Q: The target is a helix-turn-helix transcriptional regulator from Fusobacterium: MPVKKLSIVLKELRESRGLTIKKLAELTGLGNGTIGDMETGKSHGSRKSLGKIAKVLNLTPEERNLLDSAFLGREVISSDDPRVTNLNKRERLQHDDFMRDALLFFQDEKVSDEDKQKLFDSLQEAFFTIKLANKRKK

The starting minibinder is: SEEEEEEIIRKLERKVYRLMYLFDKAFDLIEEYREGNLSEEEREKIKEKIEEVAKEIIRIIYEIQELLEELKELQQ

Predicted complex (target, then binder):
Amino acid sequence: MPVKKLSIVLKELRESRGLTIKKLAELTGLGNGTIGDMETGKSHGSRKSLGKIAKVLNLTPEERNLLDSAFLGREVISSDDPRVTNLNKRERLQHDDFMRDALLFFQDEKVSDEDKQKLFDSLQEAFFTIKLANKRKK
Amino acid sequence: SEEEEEEIIRKLERKVYRLMYLFDKAFDLIEEYREGNLSEEEREKIKEKIEEVAKEIIRIIYEIQELLEELKELQQ
Repeated sequence: MPVKKLSIVLKELRESRGLTIKKLAELTGLGNGTIGDMETGKSHGSRKSLGKIAKVLNLTPEERNLLDSAFLGREVISSDDPRVTNLNKRERLQHDDFMRDALLFFQDEKVSDEDKQKLFDSLQEAFFTIKLANKRKK
Repeated sequence: SEEEEEEIIRKLERKVYRLMYLFDKAFDLIEEYREGNLSEEEREKIKEKIEEVAKEIIRIIYEIQELLEELKELQQ
């Protein structure tokens, strides 16, 4: 399935908050032309610029997934692992950041797709293991 | 034993947080490599740092896999 272009998603999210390009650039601390270039397709953005935008726009998890999917060119969805219901908001954001970074890292590594999936699964399991251990203390 | 299990979980926690830090470091270096006005010498040094960080990331991920296997065996 094709994902929406970053330029379109960014424009929709910015306009939903009633912000101009200039105002978003001021709030994120990004250069004057950076937001505009991303919205016209002249710039792809970076991991850090998307993080700043997500923070300023106070994106929901679903909105952040839309932005990340557009950036990566592949669908990023919320985990359907039932253990996510045991995470508070801060832990959920940390989980999503961690798994997003892993996905970005493996995008450029010379590792088979099969091995990438095993490594990705291991990271997800490790995250839940450490976060949920404290909630099971006797 | 419960103490063995807790020790493995502490090791996992340290490695997961180390990995989070290393991801940040790697992406900062990659951005600098791609966007910086750098001499050829500076670019080569950053490239070497990126390779070192990437190797460490991979090593930690395999160590995490081993710790997860150890934990699974204790929980049987």

A: All the structures and binding outcomes discussed here are computed predictions, not measurements.

Q: What does F23V do in the binder's first helix?

A: Phe23 rests against the target's Phe98, Asp101, Ala102 and Phe105. With valine, predicted binding is far weaker, and no reliable complex emerges. A short, branched side chain probably cannot reach this patch. The starting design remains the template, the best design so far.

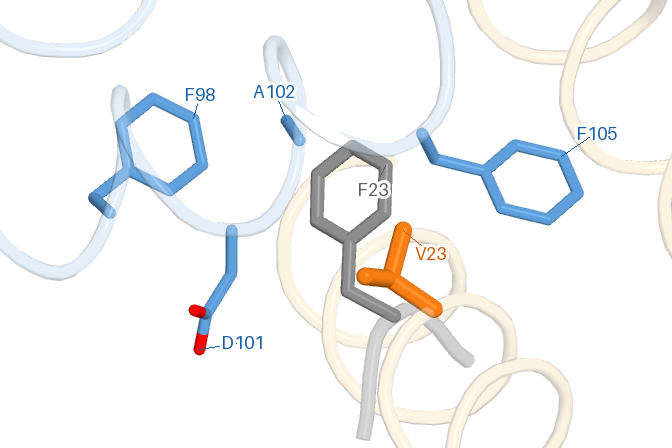
F23V, with the old side chain gray, the new one orange, and target Phe98, Asp101, Ala102 and Phe105 blue. Dashes in these pictures mark polar contacts in a single prediction; the text goes by what most predictions agree on, which may be fewer bonds.

Q: What about E2W+F23I+I64S+L68T?

A: Besides Phe23, this replaces Leu68, which lies against target Ser122, Glu125 and Ala126, and Glu2 and Ile64, which only graze the target. The variant comes out far behind in the prediction, with no dependable binding position. Lost packing on both helices may be responsible.

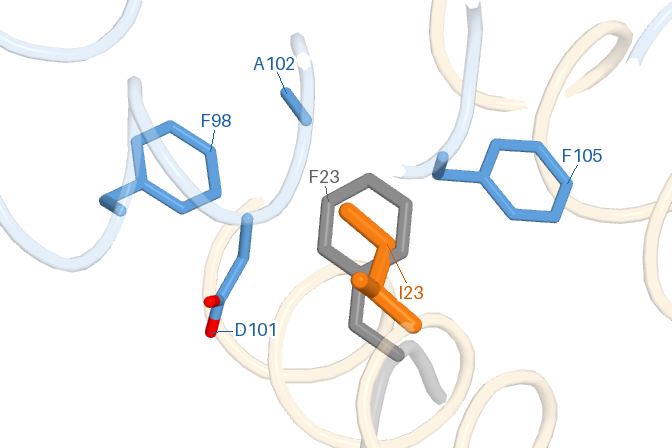
F23I beside target Phe98, Asp101, Ala102 and Phe105.

Q: And F27W+E31H+Y62H+Q65R?

A: Phe27 contacts target Arg47, Asp101, Leu104 and Phe105, while Glu31 brushes Ser46 and Lys48. On the second helix, Tyr62 meets target Leu119 and Gln65 hydrogen-bonds to Ser122. This variant is predicted to bind worse. Trp27 and His31 form hydrogen bonds to target Asp101 and the Gly45 backbone, but Trp27 leaves Phe105 and His62 hardly reaches Leu119. The new bonds may not repay the lost packing.

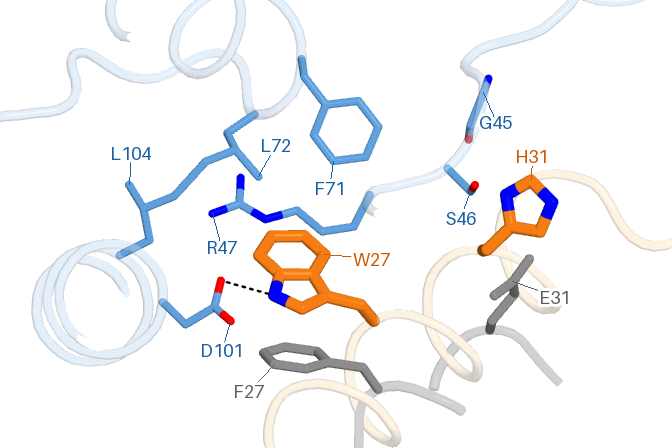
F27W+E31H with target Gly45, Phe71, Leu72, Asp101 and Leu104.

Q: How does L12Q+Y17I+M20Q+I61V fare?

A: Leu12 skims the target and Tyr17 hydrogen-bonds to its Lys131. Met20 lies on target Gln94, Phe98 and Phe127, and Ile61 on Phe106, Leu119 and Leu123. Predicted binding is much weaker. Gln20 keeps only Phe98, Val61 loses Phe106, and Ile17 makes no lasting contact. Poorer coverage of the target's aromatic rings is a plausible cause.

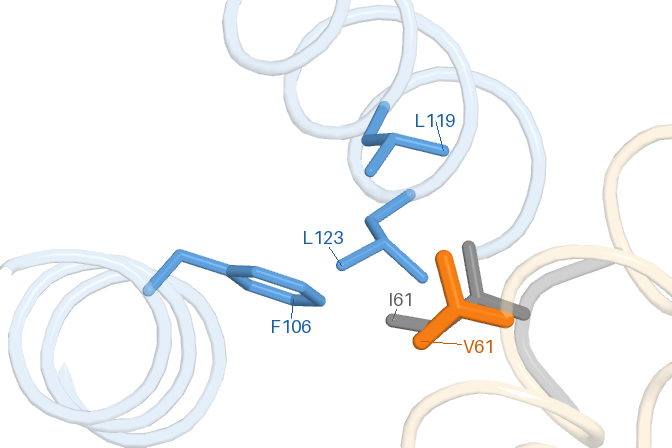
I61V with target Phe106, Leu119 and Leu123.

Q: What happens with A26Y+R34A+I58W+Q65E?

A: Ala26 has no stable partner, Arg34 forms a salt bridge with target Asp108, Ile58 touches Phe105, and Gln65 bonds to Ser122. The variant comes out ahead in the prediction and becomes the template.

Tyr26 now lies against target Phe105 and hydrogen-bonds to Asp108, which Ala34 releases. Trp58 spreads across target Phe105, Phe106, Glu109, Val111 and Leu119, with a hydrogen bond to Glu109, while Glu65 keeps the Ser122 bond. Both new aromatics pair a broad ring with a polar group, which probably suits this hydrophobic patch and its acidic edge, though no substitution is tested alone.

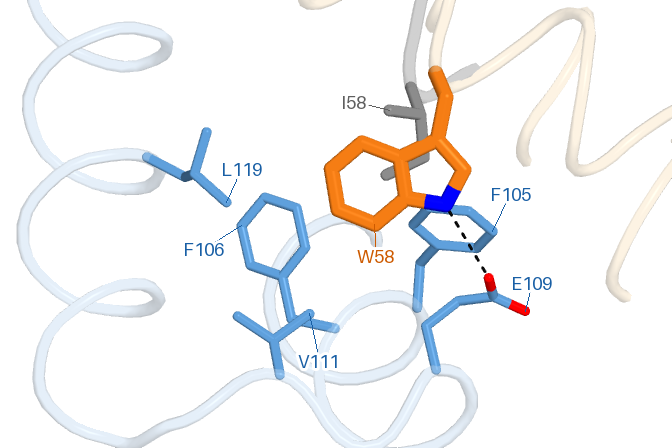
I58W with target Phe105, Phe106, Glu109, Val111 and Leu119.

Q: What does L19I+F27K+E31L+I61L do to that template?

A: Leu19 touches target Phe98 and Leu123, Phe27 holds its original patch, Glu31 now engages Ser46 and Lys48, and Ile61 meets Phe106. Predicted binding is about the same. Lys27 swaps the ring's packing for a salt bridge to target Asp101, Leu31 disengages, and Leu61 picks up target Leu123 as Ile19 drops it. Gains and losses may cancel, and the template stays.

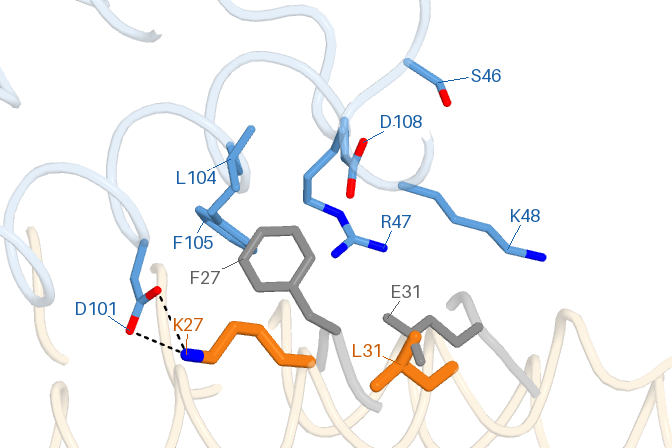
F27K+E31L with target Ser46, Arg47, Lys48, Asp101, Leu104 and Phe105.

Q: And L12I+V16A+F27E+I61F?

A: Along with Phe27 and Ile61, this alters Leu12, now against target Ala126, Thr129 and Ile130, and Val16, against Phe98, Ala126 and Ile130. It is predicted to bind far worse. Ala16 scarcely reaches the target, Glu27 keeps only target Arg47, and Phe61 trades Phe106 for Leu123. Thinner packing and an acid near target Asp101 could both contribute.

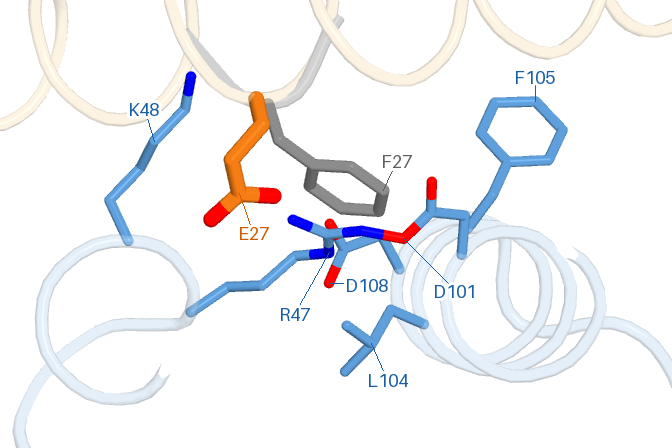
F27E with target Arg47, Asp101, Leu104 and Phe105.

Q: What about E6D alone?

A: Glu6, early in the first helix, has no persistent target contact. The prediction is essentially unchanged, so the substitution is not kept. Asp6 gains a salt bridge to target Lys137, but such a peripheral pair probably adds little in competition with water.

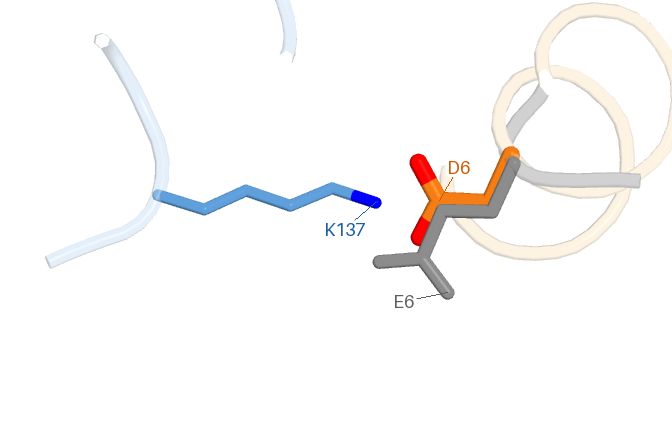
E6D with target Lys137.

Q: And Y17K alone?

A: Tyr17 hydrogen-bonds to target Lys131. Predicted binding is stronger with lysine, which joins the template. Lys17 has no steady partner, so its own contacts do not explain the gain. Elsewhere, binder Ile9 reaches target Thr129 and binder Glu31 forms a salt bridge with Lys48, perhaps reflecting a small shift in seating.

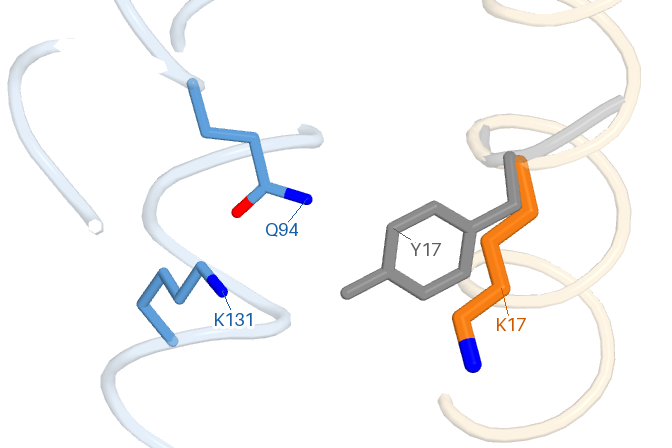
Y17K with target Gln94 and Lys131.

Q: How does M20K+A34R+E42R+W58F compare?

A: Met20 covers target Gln94, Phe98 and Phe127, and Trp58 the patch around Phe106, while Ala34 and Glu42 have no regular partners. The variant comes out about level in the prediction and is set aside. Lys20 retains only Phe98, and Phe58 loses Phe106, Leu119 and the Glu109 bond. New contacts from binder Tyr26 and Ala54 to target Glu109 may compensate.

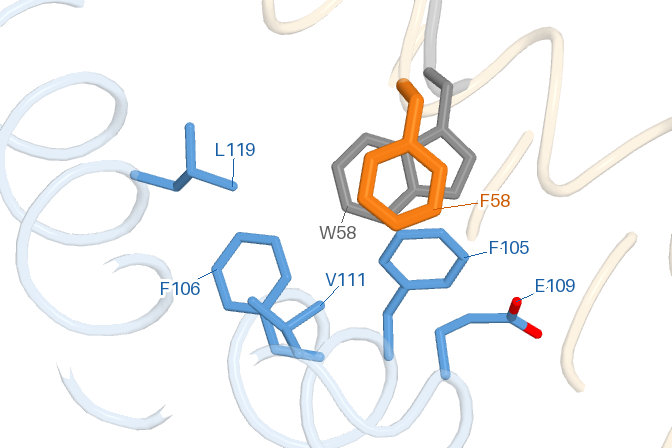
W58F with target Phe105, Phe106, Glu109, Val111 and Leu119.

Q: What comes of F23K+E31D+E41R+E69R?

A: Phe23 sits on target Phe98, Asp101, Ala102 and Phe105, and Glu31 pairs with Lys48. Binder Glu41 and Glu69 make no lasting contact. This variant is predicted to bind better, and all four substitutions enter the template.

Lys23 forms salt bridges with target Asp97 and Asp101, despite the positive Arg47 nearby. Asp31 touches target Lys48 without a bridge, neither new arginine engages, and binder Lys72 gains a bridge to target Glu125. Lysine plausibly offers reach and charge that valine and isoleucine lack here, although its effect is not isolated.

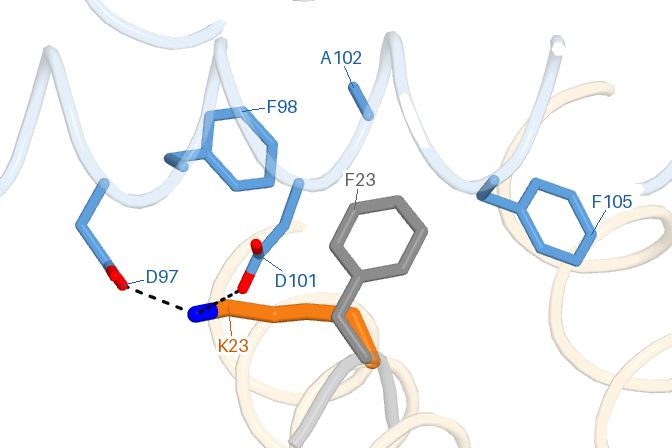
F23K with target Asp97, Phe98, Asp101 and Phe105.

Q: What about F27Y+A54N+W58Y+L68I?

A: Phe27, Ala54 and Trp58 all touch target Phe105, and Leu68 lies on Ser122, Glu125 and Ala126. The prediction puts this variant far behind, without a trustworthy complex. Disturbing several neighbors of Phe105 together may be the problem, but the effects cannot be separated.

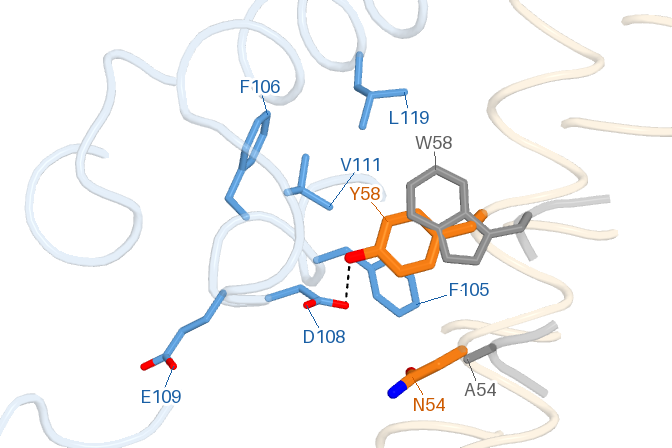
W58Y+A54N with target Phe105, Phe106, Glu109, Val111 and Leu119.

Q: What does A54S do by itself?

A: Ala54, on the second helix, sets its methyl group against target Phe105. With serine, predicted binding is weaker. Ser54 hydrogen-bonds to target Glu109 but loses the ring, suggesting that the small nonpolar contact is worth more.

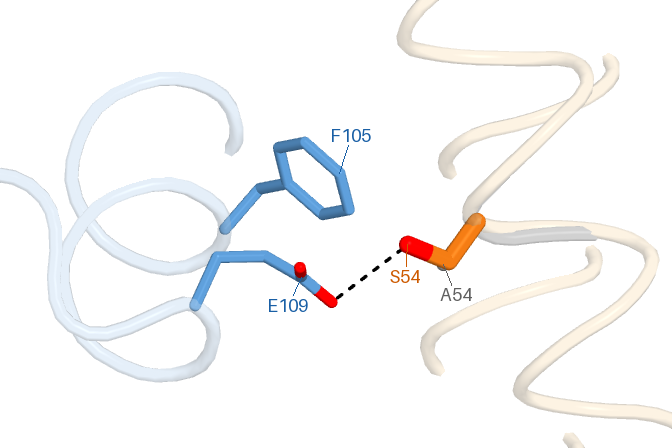
A54S with target Phe105 and Glu109.

Q: And L19W+F27L+I30M+L71Q?

A: Leu19 meets target Phe98 and Leu123, and Phe27 meets Arg47, Asp101, Leu104 and Phe105. Ile30 and Leu71 just brush target Asp108 and Thr129. The variant is predicted to bind much worse. Trp19 extends to target Asp101 and Ala102, Leu27 loses Asp101 and Phe105, and binder Met20 leaves Gln94 and Phe127. The bulky tryptophan may displace its neighbors.

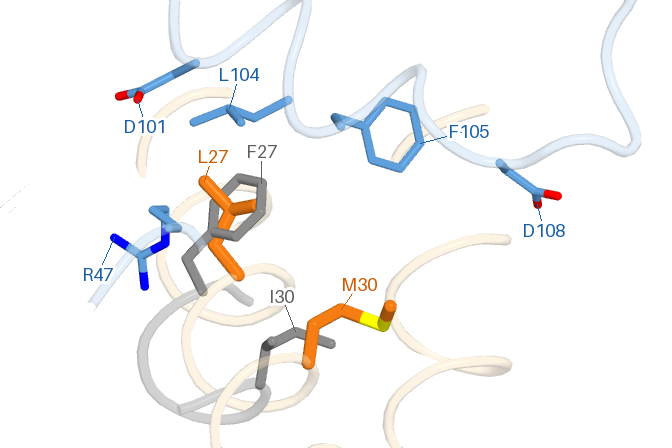
F27L+I30M with target Arg47, Asp101, Leu104, Phe105 and Asp108.

Q: How about A54M?

A: This again replaces the methyl against target Phe105. Predicted binding is far weaker. Met54 finds no stable contact, binder Met20 loses target Gln94 and Phe127, and binder Lys23 loses its bridge to Asp97. Methionine is nonpolar but probably too large, shifting the whole binder.

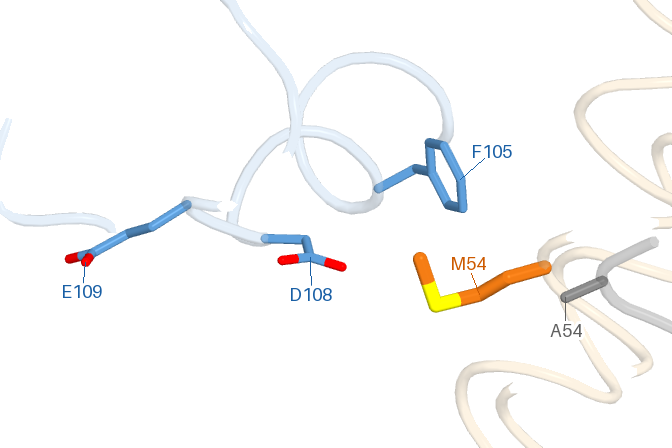
A54M with target Phe105, Asp108 and Glu109.

Q: What happens with L12V+L19K+W58T+I61Q?

A: Leu12 covers target Ala126, Thr129 and Ile130, Leu19 covers Phe98 and Leu123, and Trp58 and Ile61 share Phe106. The variant falls far behind in the prediction, and its placement is uncertain. Smaller or more polar side chains presumably strip away too much of the binder's hydrophobic face.

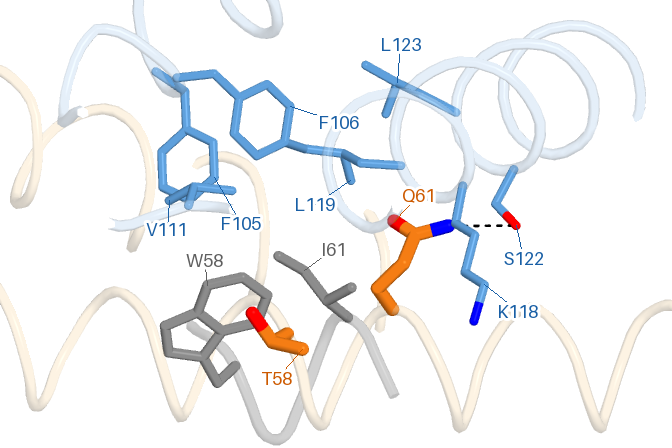
W58T+I61Q with target Phe105, Phe106, Val111, Leu119 and Leu123.

Q: And E13Q+K23G+A54T+L68F?

A: Glu13 touches target Ile130 and bonds to Asn134, Lys23 bridges Asp97 and Asp101, Ala54 meets Phe105, and Leu68 lies by Ala126. Predicted binding is much weaker, with no convincing arrangement. Glycine cannot make those salt bridges and tends to destabilize helices, and threonine may crowd position 54, but neither is singled out.

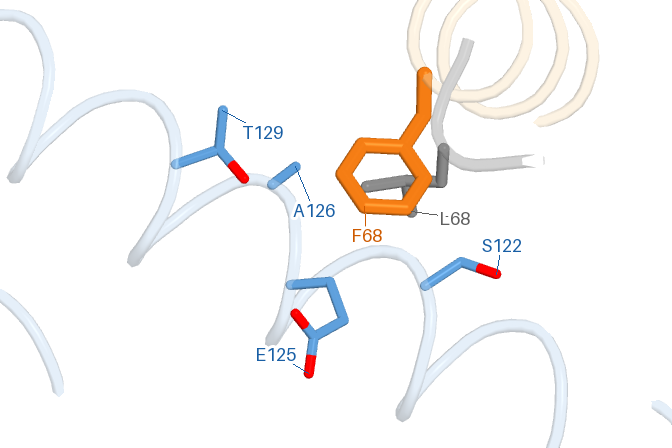
L68F with target Ser122, Glu125, Ala126 and Thr129.

Q: Which design is best overall?

A: The template carrying Y17K+F23K+A26Y+E31D+R34A+E41R+I58W+Q65E+E69R is predicted to bind far better than the start, with a confidently modelled interface. Its sequence is: SEEEEEEIIRKLERKVKRLMYLKDKYFDLIDEYAEGNLSEREREKIKEKIEEVAKEIWRIIYEIEELLRELKELQQ

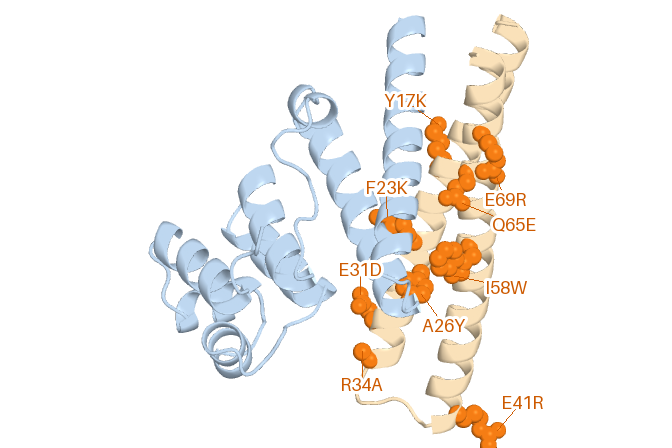
The final complex, with the target pale blue, the binder pale orange, and side chains that differ from the start as orange spheres.

Q: What does this target want from a binder?

A: The predictions favor close packing around target Phe105 and Phe106, with aromatics at binder positions 26, 27 and 58, alanine at 54, and aliphatic residues at 57 and 61. Lys27 and Phe58 are each tolerated in one combination. Nonpolar residues at 12, 16, 19, 20 and 68 cover the adjoining target surface, including Phe98, Leu123, Ala126 and Ile130.

They also favor polar partners at the edges: lysine at 23 for target Asp97 and Asp101, and hydrogen bonds from 26, 58 and 65 to target Asp108, Glu109 and Ser122. Lysine is preferred to tyrosine at 17, for unclear reasons. They disfavor short side chains at 23, larger or polar ones at 54, and replacing several hydrophobic contacts at once with small or polar residues.